# Nanobody variants against a Bacillales acyl carrier protein

Target, an acyl carrier protein from Bacillales (possibly a single domain of it): MNETIINEIKNTLMELKVLNLRIDEINPEQEIIYYGIQSVHFIQLIVKLETKYNIEFDDEVLHINKLSTVNKIAMYIEKKLDGENSIQIS

Starting nanobody, numbered straight along the chain rather than by an antibody scheme: QVQLQESGGGLVQAGGSLRLSCAASGRTISDYLMGWFRQAPGKEREFVAAVSWSGRRRYNADSVKGRFTISRDNAKNTVSLQMNSLKPEDTAVYYCAALRANRRTGKIEDYWGQGTQVTVSS

Modelled complex:
């Protein structure tokens, strides 16, 4: 149900050219810091995802230990999109 | 094309403060996440601080949390970094950056200044 978002996040991670892994080796439950993601790469990831989904991440979640896994990022994006659709549809 | 120019670097004793400034030209920064990165000799460029395009969200690297504050002024097309309680470990060239992703391709569009040296003596 959010596998499309999960795959997009994985693709976005691969676009950063900082992982020495295949996309199928990215475990959505693994903390991304174990793949060698530094804080600069996390910011680049957030910038790409904000643009791809036309959202702005809240500052309380812009910390690598809050959005530490692909699953957590995907769940946050899905919640953000669902809430924004509800507001705009009124 | 965004051109970025840093200023405000220099030599300061440990415990001191500096304020870096980054002037942008060629294009407004209002669509960009603005950030400061730094690079010490022999090390990779590392993230220091960022502020979202709206100015509502700020993010700091753990190594500078509580000591550095990023701010932006979209009307003046500038971003600043207030650096307090400086340590010798903060010695580096500091780079201003403007980042956004292209909406159609998803690729990062990033622009970088030339850097300003910050040297913290013990």
């Amino acid at each position: 149900m959010n596998e499309t978002i999960i795959n997009e996040i994985k693709n976005t991670l691969m676009e950063l050219k900082v992982l020495n892994l295949r996309i199928d080796e990215i475990n959505p439950e693994q903390e991304i810091i174990y793949y060698g993601i530094q804080s600069v790469h996390f910011i680049q990831l957030i910038v790409k995802l904000e643009t791809k989904y036309n959202i702005e991440f809240d500052d309380e979640v812009l910390h690598i230990n809050k959005l530490s896994t692909v699953n957590k990022i995907a769940m946050y994006i899905e919640k953000k999109l669902d809430g924004e659709n509800s507001i705009q549809i009124s | 094309q965004v051109q970025l120019q840093e200023s405000g670097g220099g030599l300061v004793q440990a415990g001191g403060s500096l304020r870096l400034s980054c002037a942008a030209s060629g294009r407004t920064i209002s669509d960009y996440l603005m950030g400061w990165f730094r690079q010490a000799p022999g090390k990779e460029r590392e993230f220091v601080a960022a502020v979202s395009w709206s100015g509502r969200r700020r993010y700091n690297a753990d190594s500078v949390k509580g000591r550095f504050t990023i701010s932006r002024d979209n009307a003046k097309n500038t971003v600043s970094l207030q650096m307090n309680s400086l340590k010798p470990e903060d010695t580096a060239v500091y780079y201003c950056a403007a980042l956004r992703a292209n909406r159609r391709t998803g690729k990062i569009e990033d622009y970088w200044g030339q850097g300003t040296q910050v040297t913290v003596s013990s």

Every structure here is computed, and every statement about binding is inferred from those structures, with nothing measured.

## The binder's loops around target V47

Do the binder mutations N102->D and I108->L disrupt its association with the target?

Prediction: No, association is promoted, and this variant becomes the parent sequence. In CDR3, I108 lies against the target's V47 and K48, whereas L108 meets Q44 and K48. Leucine branches farther from the backbone and may fit this helix better. Position 102 only grazes target T51 either way, and binder D62 loses its hydrogen bond to target H63. Neither mutation can be credited alone.

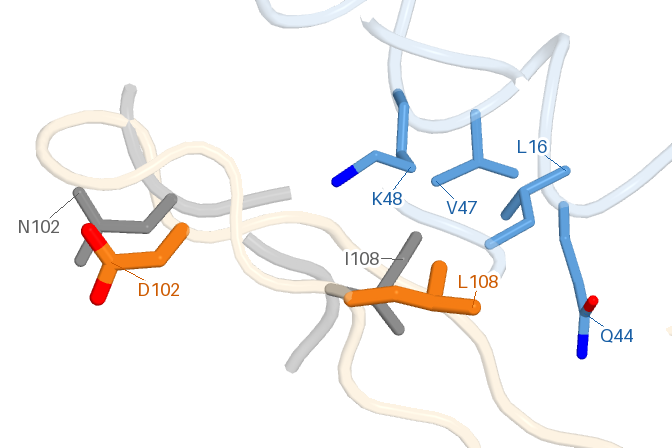
I108->L and N102->D near target Q44, V47 and K48, with old side chains gray, new ones orange and target residues blue. In every panel, a dashed line is a polar contact in that particular model; only those that persist from model to model count as bonds in the text.

Give me a call on Y59->F with A101->G: keep, cut, or indifferent?

Prediction: Cut; binding worsens. In CDR2, F59 still rests on the target's D59 and L62, but without a hydroxyl it loses tyrosine's hydrogen bond to the backbone of target F57. In CDR3, A101 sits against target K48 and T51, while glycine only brushes V47 and T51. Either small deletion could matter.

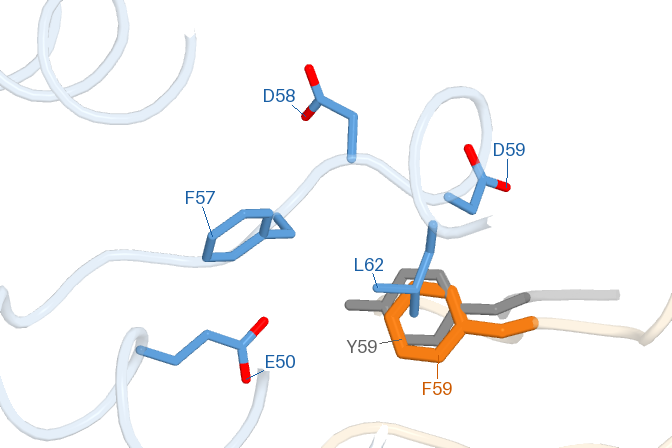
Y59->F beside target F57, D59 and L62.

State whether L33->F with W53->A is favourable or unfavourable for binding.

Prediction: Favourable, and both mutations join the parent sequence. In CDR1, L33 touches only the target's V47, while the larger F33 covers I43 too, plausibly burying more hydrophobic surface. W53 in CDR2 hardly reaches target E56, so alanine gives up little, and neighbouring binder S54 gains a hydrogen bond to E56. The gain could come from either loop.

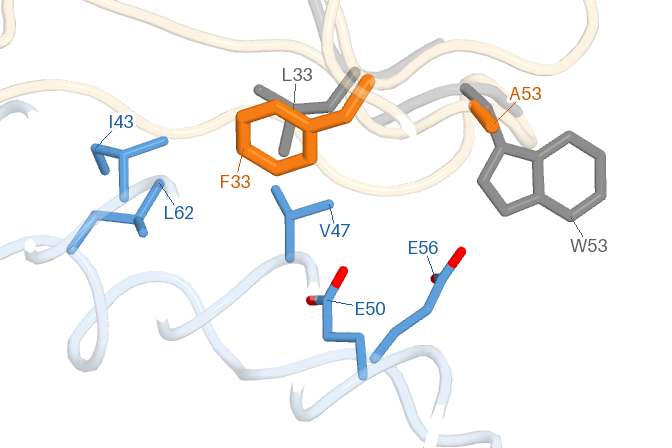
L33->F and W53->A with target I43, V47 and E56.

Do A101->L and L108->N disrupt association?

Prediction: Yes, association is severely disrupted. L101 adds target K52 to alanine's contacts with K48 and T51. N108 hydrogen-bonds to K48 but gives up leucine's contacts with Q44 and V47. Binder L99 also leaves target Q44, and binder G106 loses its backbone hydrogen bond to K48. Extra bulk at 101 or polarity at 108 may unsettle CDR3.

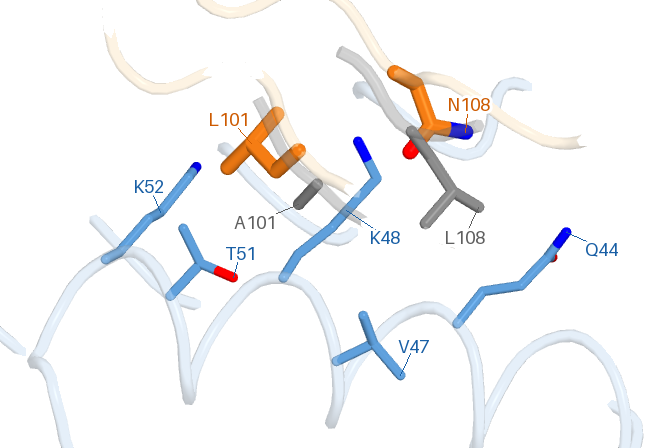
A101->L and L108->N along target Q44, V47, K48, T51 and K52.

## CDR2 and the target's acidic stretch

What is the call on Y59->R with D110->E: keep, cut, or indifferent?

Prediction: Cut; binding worsens. Arginine might seem suited to this acidic region, but R59 forms no salt bridge. It stays against the target's D59 and L62 while losing the D58 contact and the bond to F57's backbone. In CDR3, E110 preserves aspartate's hydrogen bond to target Q44, making position 59 the likelier cause.

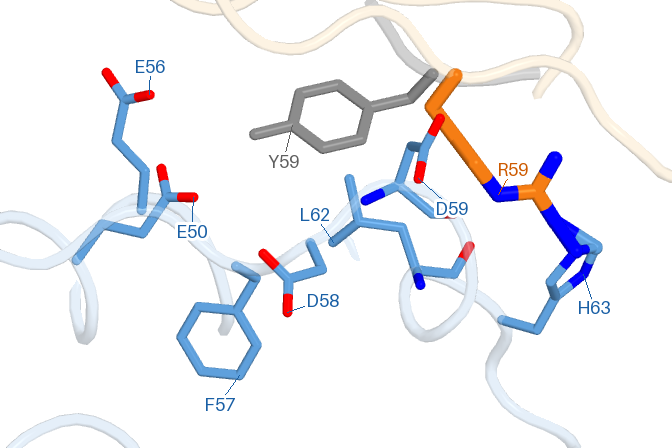
Y59->R among target F57, D58, D59 and L62.

Is Y59->M with G106->T favourable or unfavourable for binding?

Prediction: Unfavourable. Of tyrosine's target partners, F57, D58, D59 and L62, methionine retains only L62. In CDR3, T106 keeps the backbone bond to target K48 and adds contact with K52, but binder R103 no longer rests on target T51. Binder R57 picks up a hydrogen bond to the target F57 backbone, apparently too little to compensate.

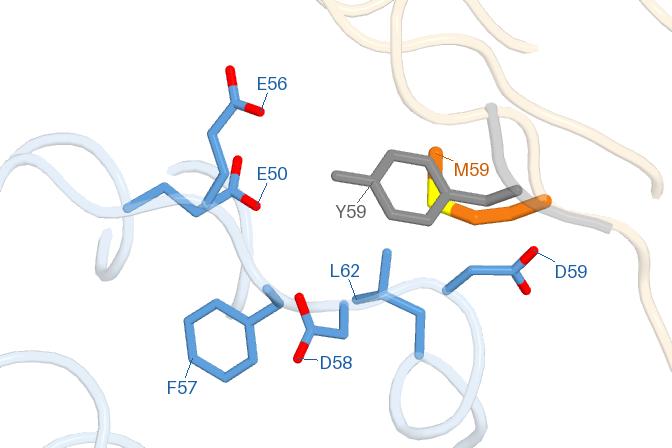
Y59->M near target F57, D58, D59 and L62.

Do S54->Y and L99->V disrupt the binder's hold on the target?

Prediction: Yes, association is strongly disrupted. S54 in CDR2 hydrogen-bonds to target E56, whereas the much larger tyrosine finds no lasting partner. In CDR3, L99 spans target Q44 and V47, and the shorter valine reaches only V47. Each mutation removes a contact, so both may contribute.

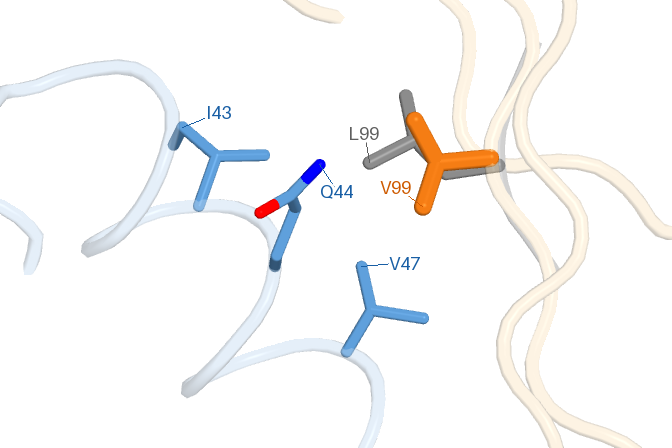
L99->V facing target I43, Q44 and V47.

Keep, cut, or indifferent on R57->I with R58->D?

Prediction: Keep; binding improves, and this variant is the new parent sequence. Binder R57 has a salt bridge to target D58 but also sits near the like-charged target K80. I57 sheds both interactions and lies against target E56 and D59, while binder S52 gains a hydrogen bond to E56. Binder position 58 only skims target D59 before and after. Closer fit and relief from repulsion may outweigh the lost salt bridge.

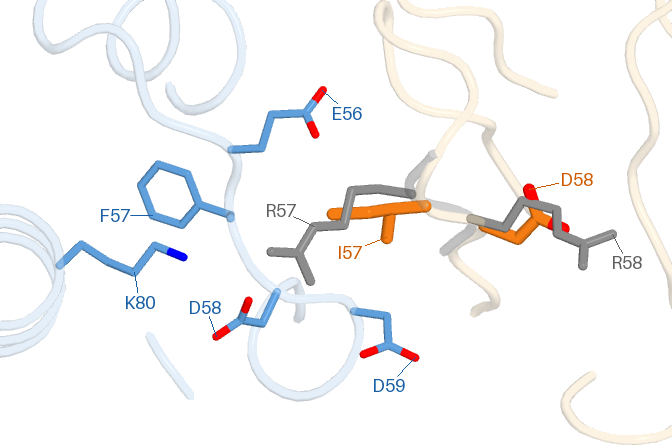
R57->I and R58->D with target E56, D58, D59 and K80.

## CDR3 along the target helix

State whether G106->I with L108->P is favourable or unfavourable for binding.

Prediction: Highly unfavourable. In the parent sequence, G106 bonds through its backbone to target K48, and L108 leans on Q44 and K48. The variant cannot be placed reliably on the target, so its contacts are unknown. Replacing flexible glycine with a branched residue and adding a rigid proline could distort the loop.

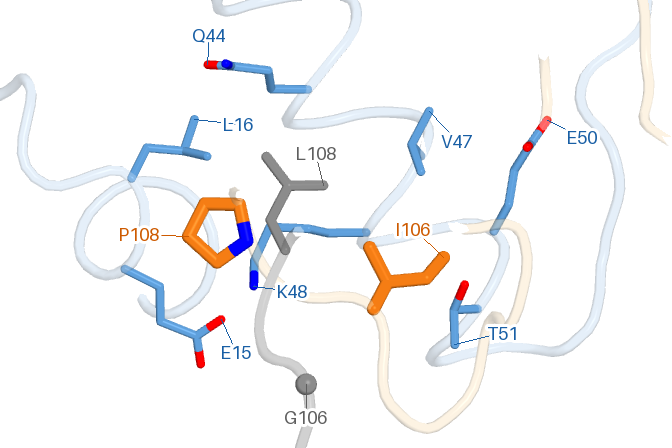
L108->P and G106->I overlaid on the parent's pose, near target Q44, V47 and K48.

Do R103->K and K107->D disrupt association?

Prediction: No, association is essentially unaffected, and the parent sequence stays. R103 rests on target T51 and hydrogen-bonds to its backbone and to N54. Lysine keeps the packing but neither bond, so those bonds appear dispensable here. Position 107 is only marginally in touch with target K48, whichever charge it carries.

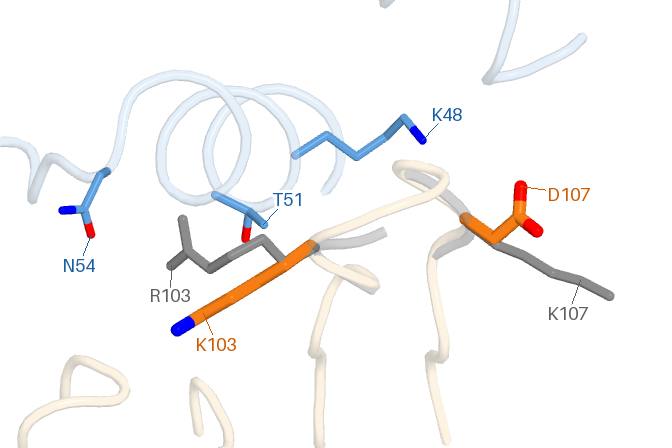
R103->K and K107->D near target K48, T51 and N54.

Give me a call on L99->F with R103->K: keep, cut, or indifferent?

Prediction: Cut; binding worsens sharply. F99 adds target I43 to leucine's Q44 and V47, and K103 again keeps only its packing against T51. Across the interface, binder R56 gains a salt bridge to target E50, but binder I57 and Y59 leave target D59, and Y59 loses its bond to F57. Since K103 is tolerated in the previous variant, suspicion falls on the ring at 99, which may shift the binder's seating.

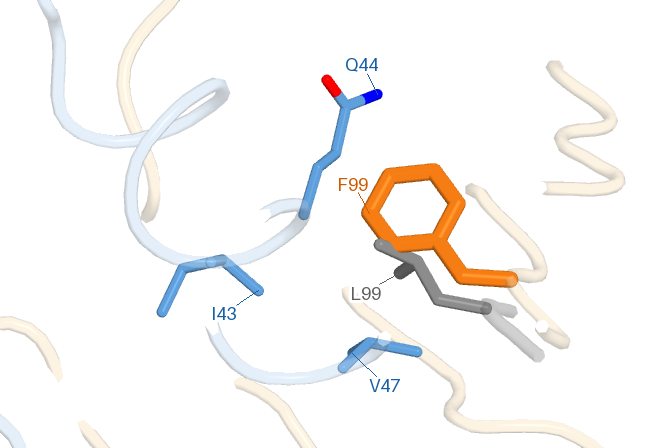
L99->F against target I43, Q44 and V47.

## The hydrophobic contacts and their polar surroundings

Is F33->N with D58->T favourable or unfavourable for binding?

Prediction: Very unfavourable. F33 covers the target's I43 and V47, whereas the small, polar asparagine merely grazes V47 and E50. Binder L99 also loses target Q44. Binder position 58 stays at the fringe of target D59, so the uncovered hydrophobic patch is the more plausible explanation.

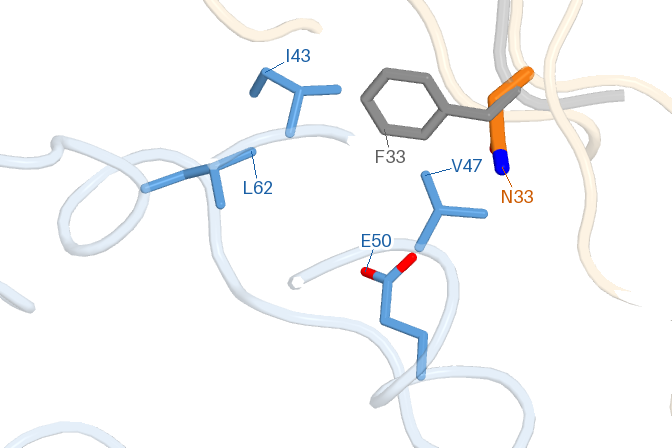
F33->N near target I43, V47 and E50.

Do I57->E and L108->E disrupt association with the target?

Prediction: Yes, association is badly disrupted, and no dependable bound arrangement emerges. The parent's I57 lies against target E56 and D59, where glutamate would probably be repelled. E108 could in principle pair with target K48, but it replaces the hydrophobic side chain resting on Q44 and K48. The two effects cannot be separated.

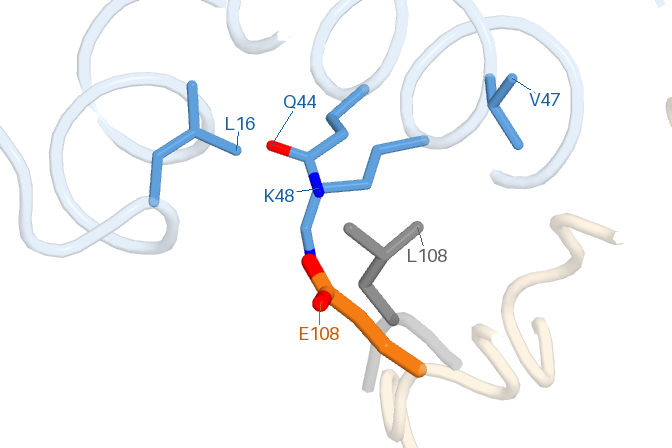
L108->E beside target Q44, V47 and K48.

What is the call on D58->N with Y59->T: keep, cut, or indifferent?

Prediction: Cut; binding worsens greatly. T59 still touches target L62 but loses target D59 and the bond to the F57 backbone, presumably because its hydroxyl has far less reach than tyrosine's. Binder N58, like the aspartate before it, hardly meets the target. A new contact between binder I57 and target D58 does not make up the difference.

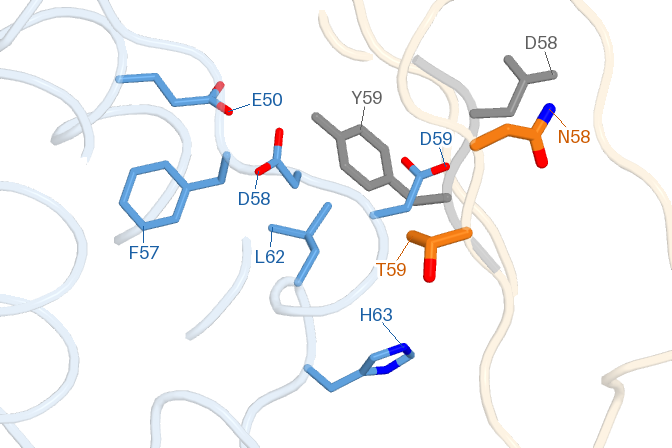
Y59->T and D58->N with target F57, D59 and L62.

State whether F33->Y with R103->H is favourable or unfavourable for binding.

Prediction: Strongly unfavourable. Y33 keeps target V47 and hydrogen-bonds to E50, but leaves I43. H103 loses arginine's bonds to target T51 and N54 and most of its packing. Binder Y59 also loses target F57 and D59, and framework R45 loses target V40. The new polar bond may come at the expense of hydrophobic fit, though histidine could share the blame.

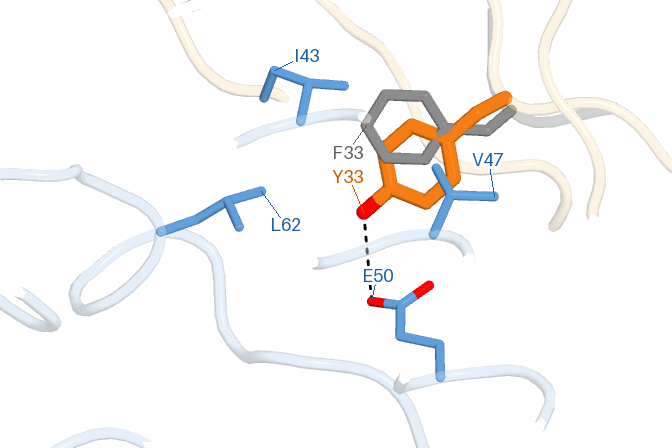
F33->Y among target I43, V47 and E50.

Do I57->K and R103->H disrupt association?

Prediction: Yes, association is heavily disrupted, with no trustworthy placement of the binder. The mutations replace I57, which rests on target E56 and D59, and R103, which engages target T51 and N54. Lysine's charge looks suited to the acidic neighbours, and earlier parents carry arginine at 57, so positive charge alone is an unlikely explanation. The contacts leave the cause open.

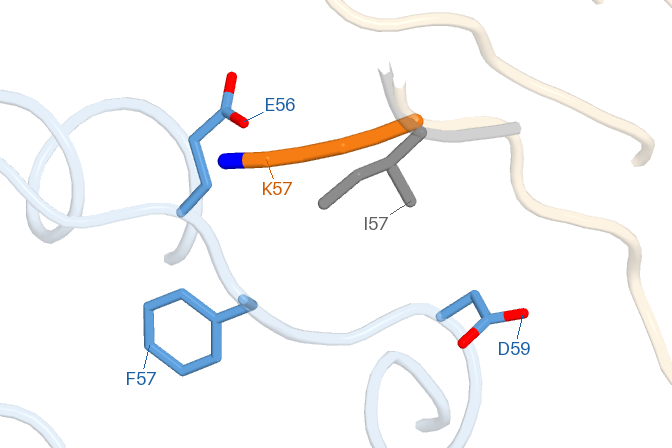
I57->K overlaid on the parent's pose, beside target E56, F57 and D59.

## Binder position 59 and the surface around target L62

Keep, cut, or indifferent on Y59->D with D102->Y?

Prediction: Cut; binding worsens drastically, and the variant's position on the target is unresolved. Aspartate removes the ring that lies on target D59 and L62 and the hydroxyl that bonds to F57, while bringing negative charge to an acidic surface. Binder D102 only brushes target T51, though a bulky tyrosine there could cause trouble of its own.

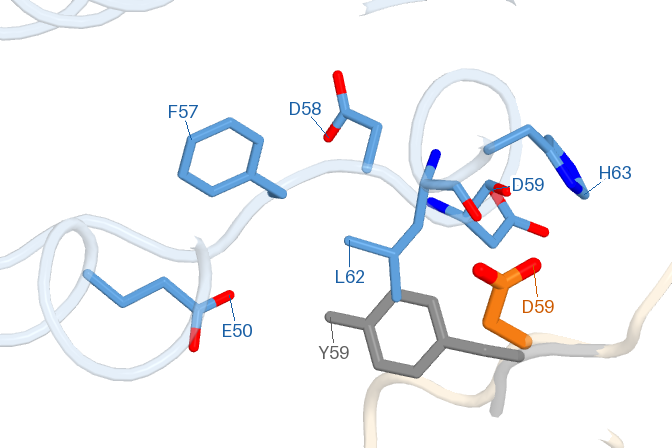
Y59->D overlaid on the parent's pose, near target F57, D58, D59 and L62.

Is F33->Y with Y59->K favourable or unfavourable for binding?

Prediction: Unfavourable, by a wide margin. Y33 again trades target I43 for contact and a hydrogen bond with E50. K59 gives up tyrosine's hold on target F57 and D59 and only skims L62 and H63. Like arginine at this position, it forms no salt bridge despite the acids nearby.

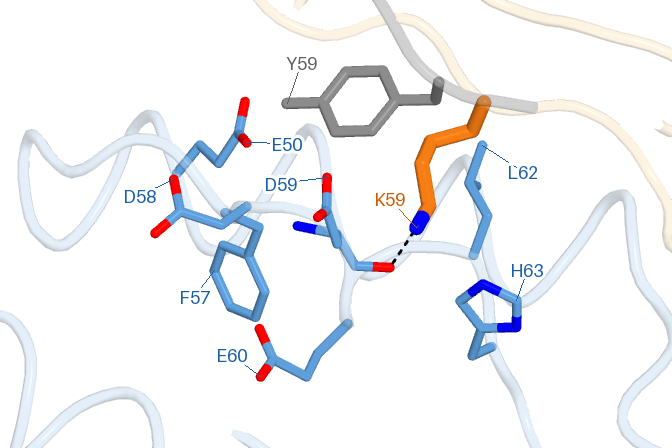
Y59->K near target F57, D59, L62 and H63.

Do Y59->N and D102->S disrupt the binder's association with the target?

Prediction: Yes, association is disrupted. N59 makes no persistent contact in place of tyrosine's with target F57, D59 and L62, and binder I57 leaves target D59. Binder D58 now lies against target D59 and L62, which may soften the loss. S102, like aspartate, only grazes target T51.

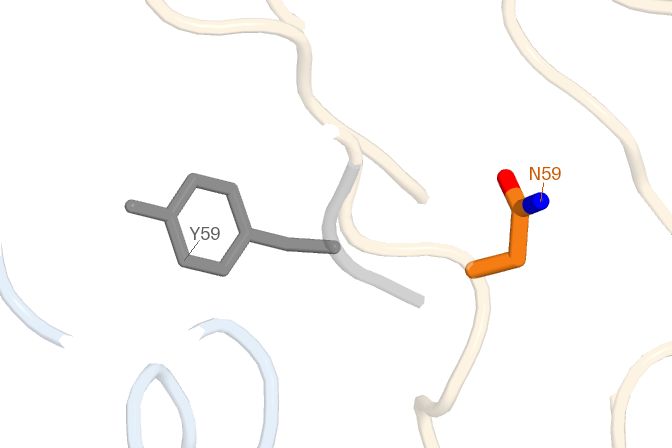
Y59->N, with the parent binder overlaid on the variant's pose.

## What the target wants from a binder

The best design carries L33->F, W53->A, R57->I, R58->D, N102->D and I108->L. It is predicted to bind far better than the starting nanobody, with a confidently modelled interface.

Final sequence: QVQLQESGGGLVQAGGSLRLSCAASGRTISDYFMGWFRQAPGKEREFVAAVSASGRIDYNADSVKGRFTISRDNAKNTVSLQMNSLKPEDTAVYYCAALRADRRTGKLEDYWGQGTQVTVSS

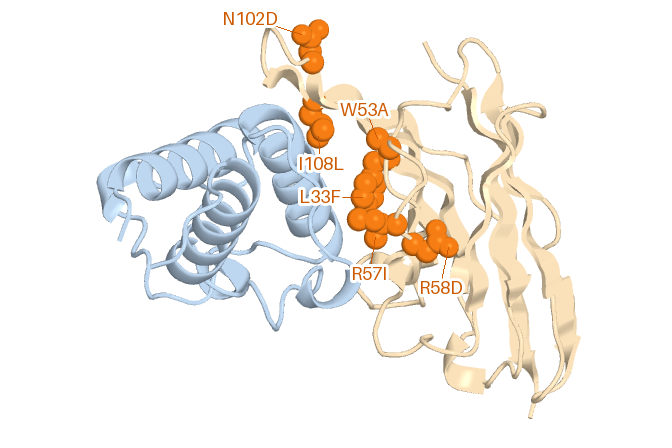
The final complex, with the target pale blue, the binder pale orange and side chains that differ from the start as orange spheres.

All mutations are tested in pairs, so preferences at single positions are inferences. Along the target helix, the predictions favour well-fitted hydrophobic side chains: binder F33 over I43 and V47, L99 on Q44 and V47, and L108 on Q44 and K48. A small alanine at binder 101 suits target K48 and T51, and glycine at 106 bonds to K48 through its backbone. Binder F37, R45 and W112 in the framework surround target V40, while binder F47 meets target S39 and I43.

At the target's acidic stretch, the predictions favour uncharged contacts: binder S52 and S54 bonding to E56, and I57 against E56 and D59. The most consistent preference is for tyrosine at binder 59, whose ring meets target D59 and L62 while its hydroxyl reaches the F57 backbone. Every variant replacing it fares worse. Binder 103 appears to accept arginine or lysine against target T51, and binder 58, 102 and 107 make little direct contact.

The predictions argue against polar side chains at binder 33 or 108, proline at 108, resizing 99 or 101, and histidine at 103. They also discourage adding a charge or hydrogen bond at the cost of packing that already fits.